# Shaping a nanobody against an XRE family regulator

Our target is a transcriptional regulator of the XRE family from Lachnospiraceae, and this sequence may be just one domain of it: MNNELIAKRLKELRKSFEYTQEFVASYLNIGRQAYSHYETGRNAPTTDTLYKLASLYHIPVNDLLKLLSPHPQETYTTPESNNIASNMLSDFLDYLGNPDNEKKLKMLNRKEKELLFCFEKISTKDQDDILEFIKIKARKK

The site lies along a helix in the latter half of the chain, together with the loop before it and part of the helix after it.

We start from this nanobody: EVQLVESGGGLVQAGESLRLSCAASGSIATALILGWYRQPPGKQREGVAAILSDGTLLYAESVKGRFAISKANAKNTVYLQMNSLRPEDTAVYYCKVWKDGGEYWGQGTQVTVSS

Modelled complex:
Amino acid sequence: MNNELIAKRLKELRKSFEYTQEFVASYLNIGRQAYSHYETGRNAPTTDTLYKLASLYHIPVNDLLKLLSPHPQETYTTPESNNIASNMLSDFLDYLGNPDNEKKLKMLNRKEKELLFCFEKISTKDQDDILEFIKIKARKK
Amino acid sequence: EVQLVESGGGLVQAGESLRLSCAASGSIATALILGWYRQPPGKQREGVAAILSDGTLLYAESVKGRFAISKANAKNTVYLQMNSLRPEDTAVYYCKVWKDGGEYWGQGTQVTVSS
């Protein structure tokens, strides 16, 4: 099988973070040579290894999993995407960096901050609808 | 006050890569947000990528899978790796740092992608 796609992507990710192969191998608790084989395409990473790498690089694991197949199917169900429309990204960063929002955002994680940002931008009617959907999901727990 | 200097821009062909650097005069380890923006010709400046203080990476949908933001705290430098460049990526690229209640911009670096 051709591991070339995943190998190329792993190398690109590592170089973009300026990590050494040794650093990544240490994170994975394997030898540098074993990690090097993932980047040359000699060995395919296990699913567990891809979960760890996705965590290290802060990307959805599905972005890596889809590269293991020479004929990828429709993407796996992804729980979260960090992608935002360009105009919305600018607004979100301004929201996060605005000192007036410091207190209300202080103890929130990234997902909660994004939720509040989006919630504040929509109409009151849509806010009510979203709250109803959230309540429905909360009951299923 | 933080001074920011971008470098690494230039003229490249579609499909090629560039890596932008943004050198800061002060520590970026304590920054609230580190970001890259771009201003295409005749358009408003738009967000491209950011690193949040918790290490979360955010990207504009238009650059997902092609661009990667990173930083080196020891060098007080933020990077933007731009792969598979397209003519629509042509813009002046700016870094921005939110730190100590202030917002700081670099002067920008031109990236031109020819078809």

Whenever we speak of a structure or an effect on binding, we mean a computed prediction, not a measurement. Residues are numbered sequentially along each chain, without any antibody numbering scheme.

At the outset, the binder's Ile33, Tyr37, Ala50, Leu52, Leu58 and Trp98 cover a hydrophobic patch formed by the target's Leu89, Phe92, Leu93 and Leu96. At its edges, binder Lys96 pairs with target Asp94, and binder Thr56 rests against target Arg110. Every edit is to the binder, and each variant is made from, and compared with, the best design so far, which we call the working design.

## The hydrophobic patch and target Arg110

We begin in CDR2 with L52F, replacing a leucine that sits against target Leu96. This variant is predicted to be a far looser binder than the working design. It settles into no reliable pose, so we have no new contacts to read. Perhaps a rigid ring cannot fit where the leucine does.

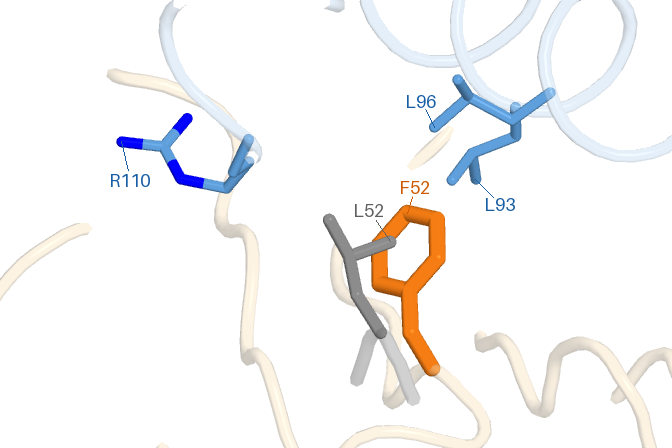
L52F beside target Leu93, Leu96 and Arg110, with the old side chain in gray, the new one in orange and target residues in blue. Here and below, any dashes link polar atoms that lie close in one sampled model; only those that persist from model to model count as bonds in the text.

Next come L32F, I33L and T56R together. Leu32 grazes target Leu96 and Gly97, Ile33 lies on target Leu93 and Leu96, and Thr56 meets target Arg110. The modelled complex holds together far less tightly than the working design's. No dependable pose emerges. An arginine facing the target's arginine could be repelled, but we cannot separate that from the CDR1 edits.

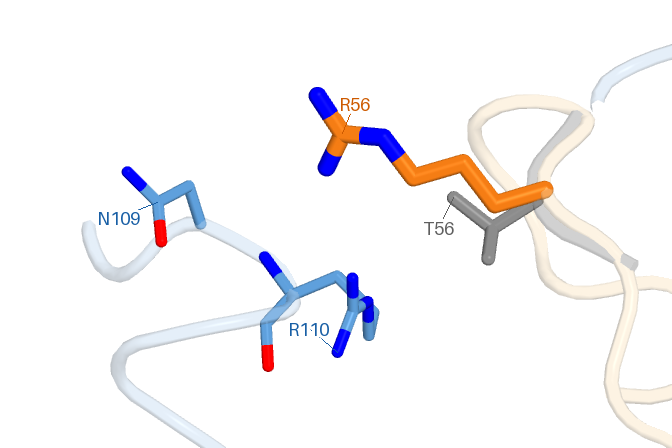
T56R near target Asn109 and Arg110, with the variant laid onto the earlier design's pose.

Now take T56Y alone, at that same threonine beside target Arg110. In simulations, this variant binds about as favorably as the working design. The tyrosine keeps the contact with the arginine and adds a hydrogen bond, while binder Glu46 loses touch with target Ser86. These changes may offset each other, and the threonine stays.

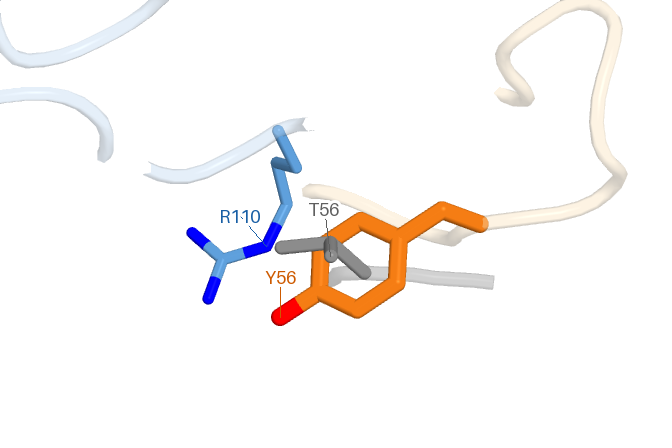
T56Y beside target Arg110.

The next variant combines I33R, L57I and L58F. Ile33 covers target Leu93 and Leu96, Leu57 just reaches target Asn82, and Leu58 lies against target Asn82, Leu89 and Phe92. With these edits in place, predicted binding falls steeply. There is no trustworthy pose to inspect. Pushing a charge against leucines is a plausible cost, although I33R is not tested alone.

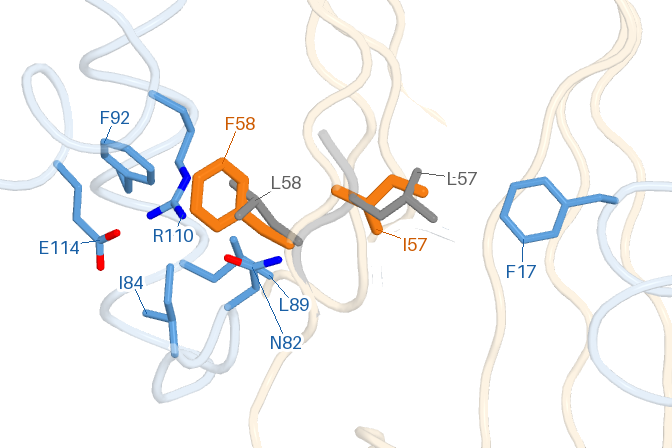
L58F and L57I near target Asn82, Leu89 and Phe92, with the variant laid onto the earlier design's pose.

L52W returns us to the leucine on target Leu96. We get a much looser predicted binder than the working design, again without a clear pose. Both phenylalanine and tryptophan fare badly here, which suggests that position 52 has little room for an aromatic ring.

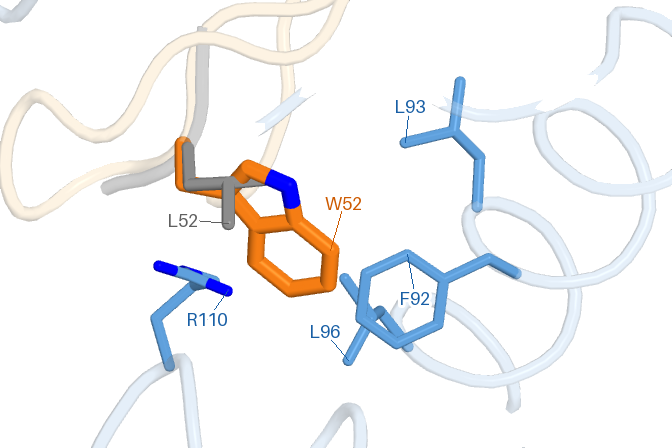
L52W among target Phe92, Leu93, Leu96 and Arg110, with the variant laid onto the earlier design's pose.

T56W puts tryptophan in place of the threonine touching target Arg110. The resulting complex is predicted to be tighter, and T56W joins the working design. The pose shifts, the indole reaches target Phe92 as well as Arg110, and binder Asp54 gains a salt bridge and a backbone hydrogen bond to that arginine. Since tyrosine brings no gain, the benefit probably depends on the larger ring spanning both target residues.

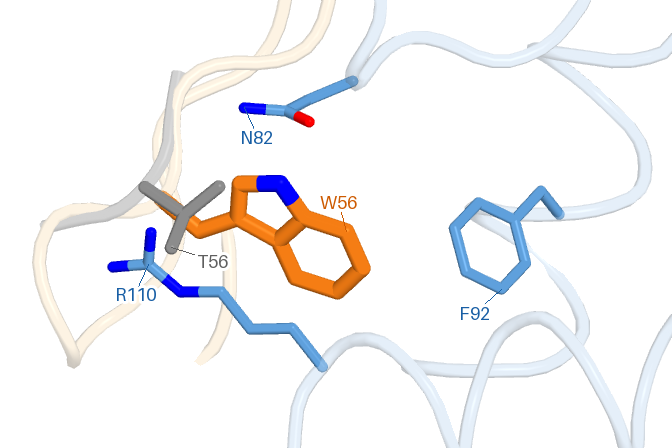
T56W with target Asn82, Phe92 and Arg110, the old binder laid onto the new pose.

## The target's loop and the rim of the site

Now consider L58Y, Y59L and G101D. Leu58 contacts target Leu89 and Phe92, Tyr59 brushes target Asn83, Ile84 and Leu89, and Gly101 in CDR3 skims target Pro99. In the computed complex, this variant binds far less favorably than the working design. Tyr58 meets target Asn82, Phe92 and Arg110 and hydrogen-bonds to Glu114, while Leu59 stays marginal and Asp101 finds no steady partner. In the shifted pose, binder Trp56 leaves target Phe92 and binder Asp54 loses its backbone hydrogen bond, so the tyrosine may be competing with its neighbours.

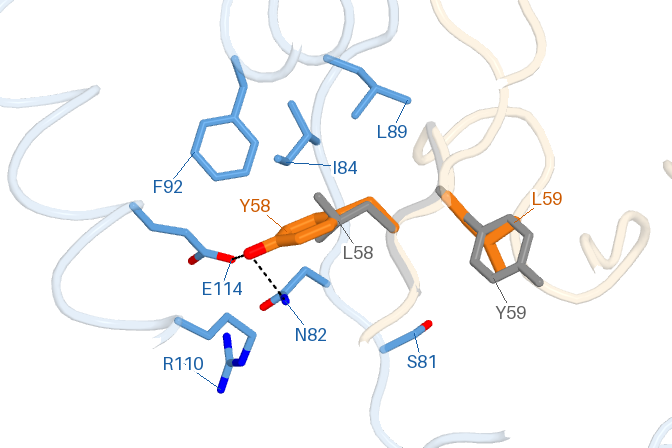
L58Y and Y59L near target Asn82, Phe92, Arg110 and Glu114, the old binder laid onto the new pose.

G102L changes a CDR3 glycine that has no lasting contact with the target. With it in place, predicted binding stays level. The pose shifts, but the leucine finds no partner either, presumably because it lies outside the interface. We keep the glycine.

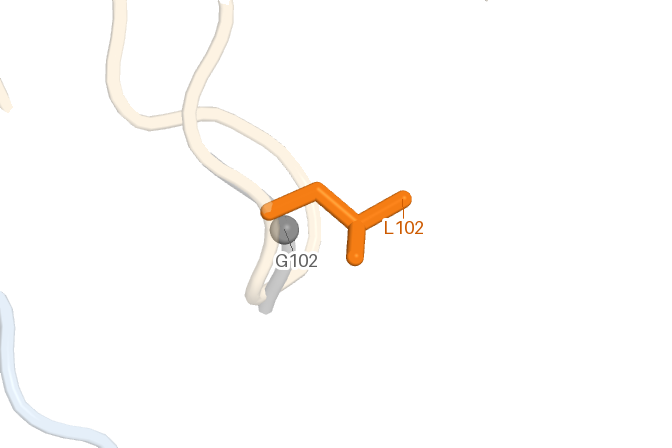
G102L, with no target residue close enough to be drawn.

Next we have L32K, I51V and Y59W. Leu32 lightly touches target Leu96 and Gly97, Ile51 has no steady contact, and Tyr59 only brushes target Asn83, Ile84 and Leu89. The prediction is a tighter binder, and all three edits enter the working design.

The pose moves again. Trp59 lies along target Thr78, Pro79, Ser81, Asn82 and Asn83, with a hydrogen bond to the Ser81 backbone. Binder Val51 and Leu57 meet target Tyr76, binder Trp56 adds target Leu96 and Lys113, and Lys32 remains at the binder's periphery. A broad indole supporting the loop is an attractive explanation, but the credit belongs to the set.

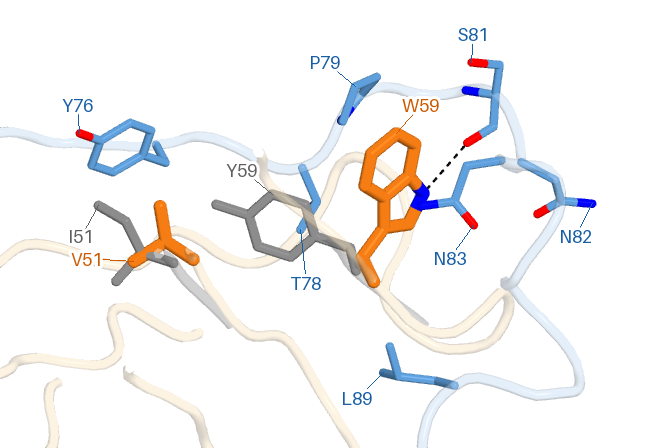
Y59W and I51V with target Tyr76, Thr78, Pro79 and Ser81 to Asn83, the old binder laid onto the new pose.

## Between target Phe92 and Arg110

W56T restores the original threonine where tryptophan now touches target Phe92, Leu96, Arg110, Lys113 and Glu114. This complex is computed to be far less tight than the working design's. Threonine reaches only the arginine, binder Asp54 loses its bonds to that residue, and binder Val51 leaves target Tyr76. The tryptophan seems to support contacts beyond its own.

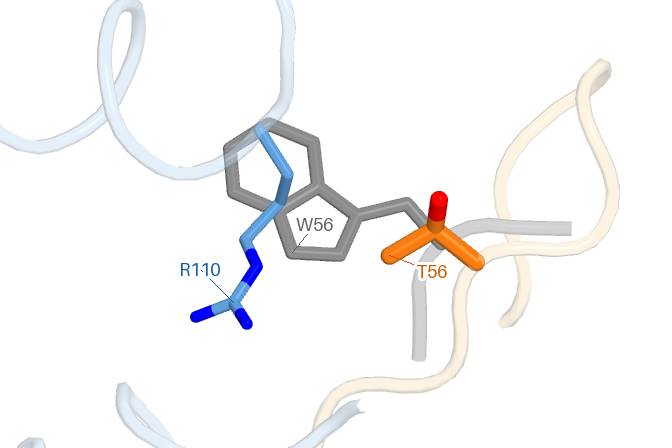
W56T beside target Arg110, the old binder laid onto the new pose.

What about W56I, with isoleucine replacing the ring that spans those two target helices? In simulations, the variant binds far less favorably than the working design. Isoleucine also touches only target Arg110, binder Asp54 again lets go, and binder Trp59 no longer rests on target Ser81. Hydrophobic character alone appears insufficient without the indole's reach.

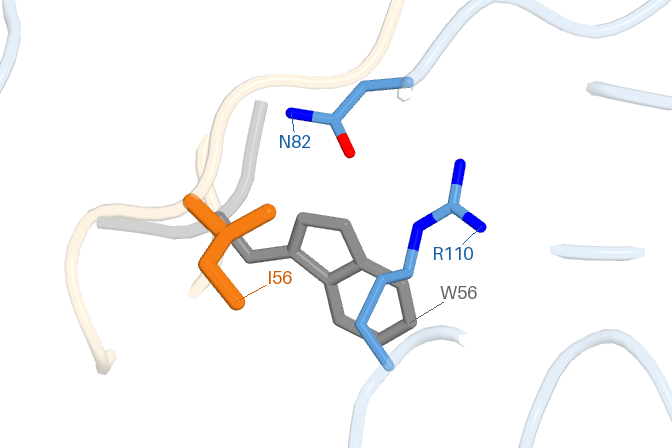
W56I near target Asn82 and Arg110, the old binder laid onto the new pose.

## The flanks at target Tyr76 and Asp94

L57V shortens a side chain lying on target Tyr76 and Thr78. With valine there, expected binding is about unchanged, and the leucine stays. Valine still meets Tyr76, which may be enough. Nearby, binder Trp59 trades its packing against target Ser81 and Asn82 for a backbone hydrogen bond to Asn83.

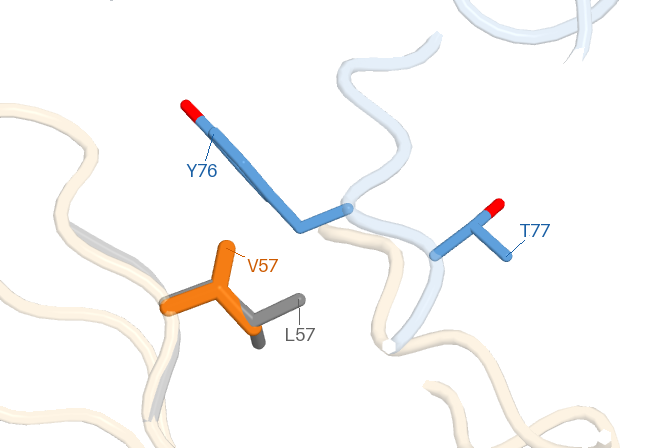
L57V beside target Tyr76 and Thr77, the old binder laid onto the new pose.

K96G removes the CDR3 lysine that forms a salt bridge with target Asp94. The variant is predicted to be looser than the working design. Glycine makes no steady contact, and although binder Ile33 gains target Leu93, binder Leu52 and Trp56 lose target Leu96, and binder Val51 loses target Tyr76. The missing charge pair probably matters, and glycine's flexibility may add to the cost.

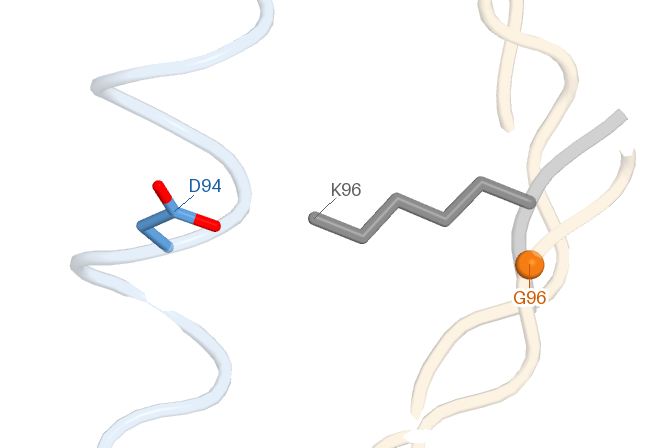
K96G opposite target Asp94.

## Along the central helix and its neighbouring loop

L58M changes the leucine that now rests on target Phe92. The modelled complex is less tight than the working design's. Yet methionine spreads across target Leu89, Phe92, Leu93 and Leu96. Meanwhile the binder's Tyr37, Trp56 and Leu57 lose target Leu93, Leu96 and Thr78, respectively, so its wider reach may come at its neighbours' expense.

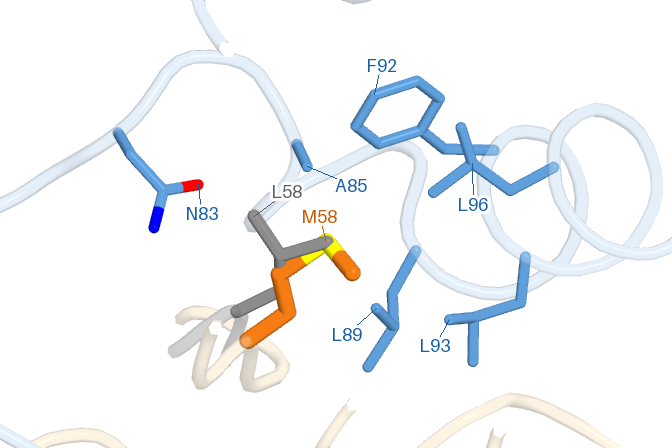
L58M among target Leu89, Phe92, Leu93 and Leu96.

K32H replaces a CDR1 lysine that only skirts target Leu96, Gly97, Asn98 and Glu102. In simulations, this variant binds about as favorably as the working design, which keeps its lysine. Histidine just grazes target Leu96 and Gly97, suggesting that little depends on the choice between these side chains.

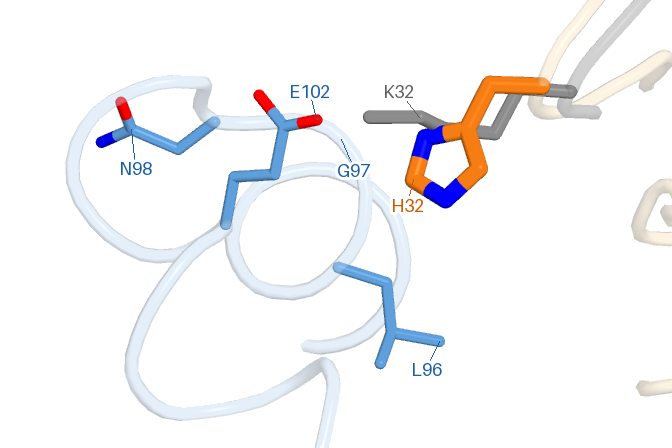
K32H near target Leu96, Gly97, Asn98 and Glu102.

L58K brings us back to the leucine on target Phe92. With lysine in place, predicted binding rises, and we carry the edit forward. Lys58 keeps that contact, hydrogen-bonds to target Asn83 and forms a salt bridge with target Glu114. The backbones of binder Trp59 and Glu61 gain hydrogen bonds with target Ile84, though binder Gly47 loses its bond to target Ser90. Lysine probably suits this boundary because its carbon chain can lie on the ring while its tip supplies a charge that leucine and methionine lack.

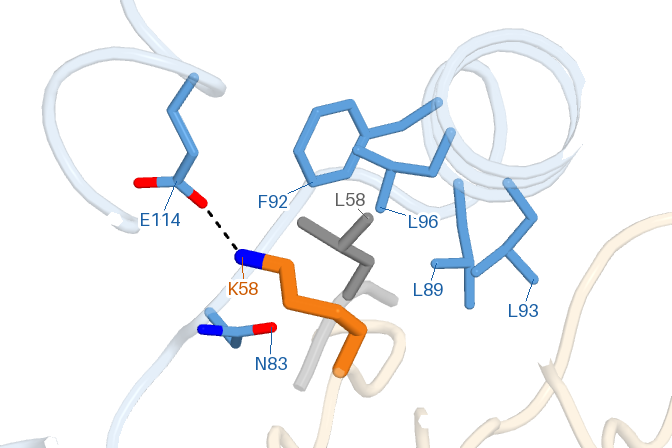
L58K with target Asn83, Leu89, Phe92 and Glu114.

Now take W56E, L57T and W59S together. Trp56 bridges the target's helices, Leu57 lies on target Tyr76 and Thr78, and Trp59 follows the target's loop. The prediction is a far looser binder than the working design, with no pose we can trust. Stripping away so much nonpolar surface is a likely cause, though we cannot divide the loss among the edits.

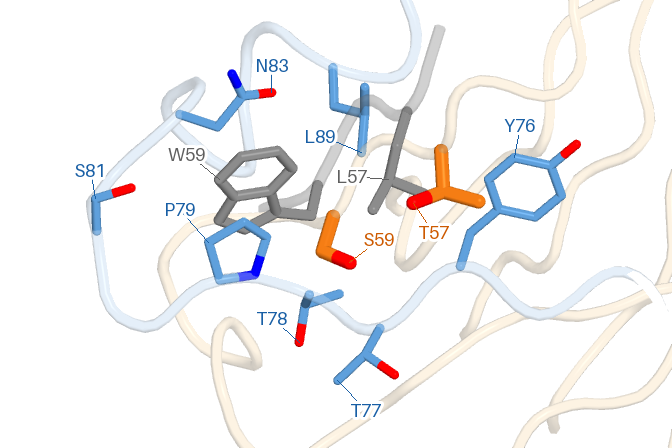
W59S and L57T near target Tyr76, Thr78, Pro79 and Ser81, with the variant laid onto the earlier design's pose.

L57N, K58Y and W59M alter the same stretch, where Leu57 meets target Tyr76 and Thr78, Lys58 pairs with target Glu114, and Trp59 lines the loop. This complex is predicted to hold far less tightly than the working design's. In a shifted pose, Asn57 touches only target Pro79, and Met59 only target Ser81. Tyr58 packs broadly and hydrogen-bonds to target Glu114, but the salt bridge is gone. As in the earlier Tyr58 variant, binder Trp56 loses target Phe92, which hints at competition without isolating it.

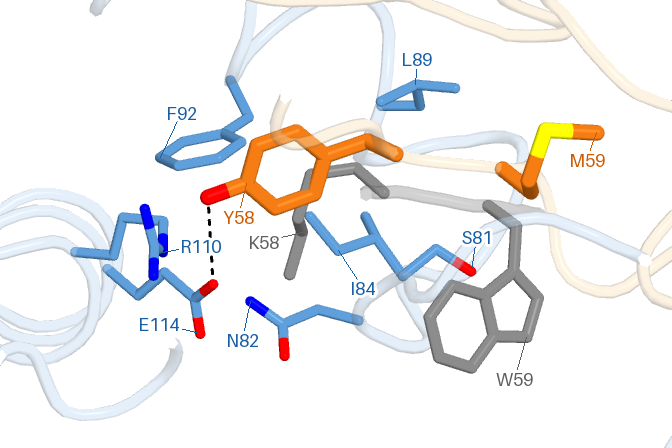
K58Y and W59M near target Ser81, Asn82, Phe92 and Glu114.

## The interface as a whole

The best design overall carries L32K, I51V, T56W, L58K and Y59W: EVQLVESGGGLVQAGESLRLSCAASGSIATAKILGWYRQPPGKQREGVAAVLSDGWLKWAESVKGRFAISKANAKNTVYLQMNSLRPEDTAVYYCKVWKDGGEYWGQGTQVTVSS

It is predicted to bind far better than the starting nanobody, with moderate confidence in the modelled interface.

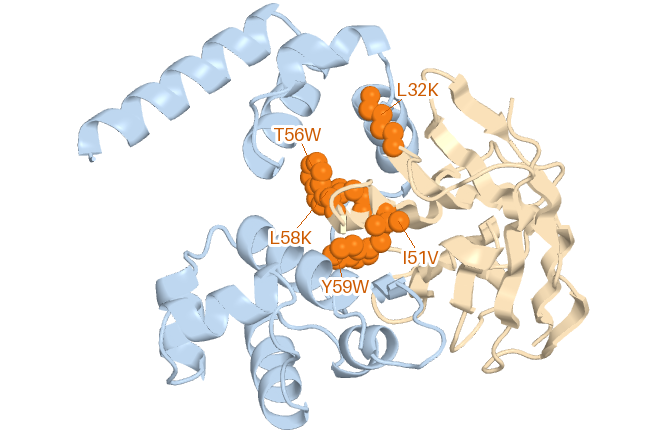
The whole final complex, with the target in pale blue, the binder in pale orange and side chains that differ from the start as orange spheres.

So what does this target want from a binder? The predictions favor an interface built around CDR2. At position 56, they favor tryptophan spanning target Phe92 and Arg110, with binder Asp54 pairing with that arginine. At 58, they favor lysine, reaching past target Phe92 to Glu114. Tryptophan at 59 along the target's loop and valine at 51 against target Tyr76 are favored as part of a set, while leucine or valine serves at 57.

Around that core, the predictions favor keeping binder Leu52 on target Leu96 and binder Lys96 opposite target Asp94. In the final model, binder Ile33, Tyr37, Ala50 and Trp98 cover the hydrophobic patch, and the binder's framework from Gly65 to Lys71 makes backbone hydrogen bonds along target Glu74 to Pro79.

The edits tried alone at binder positions 32 and 102 make little difference. What the predictions tell us to avoid is an aromatic ring at 52, a small side chain at 56, methionine and possibly aromatic rings at 58, and giving up the lysine at 96 for glycine.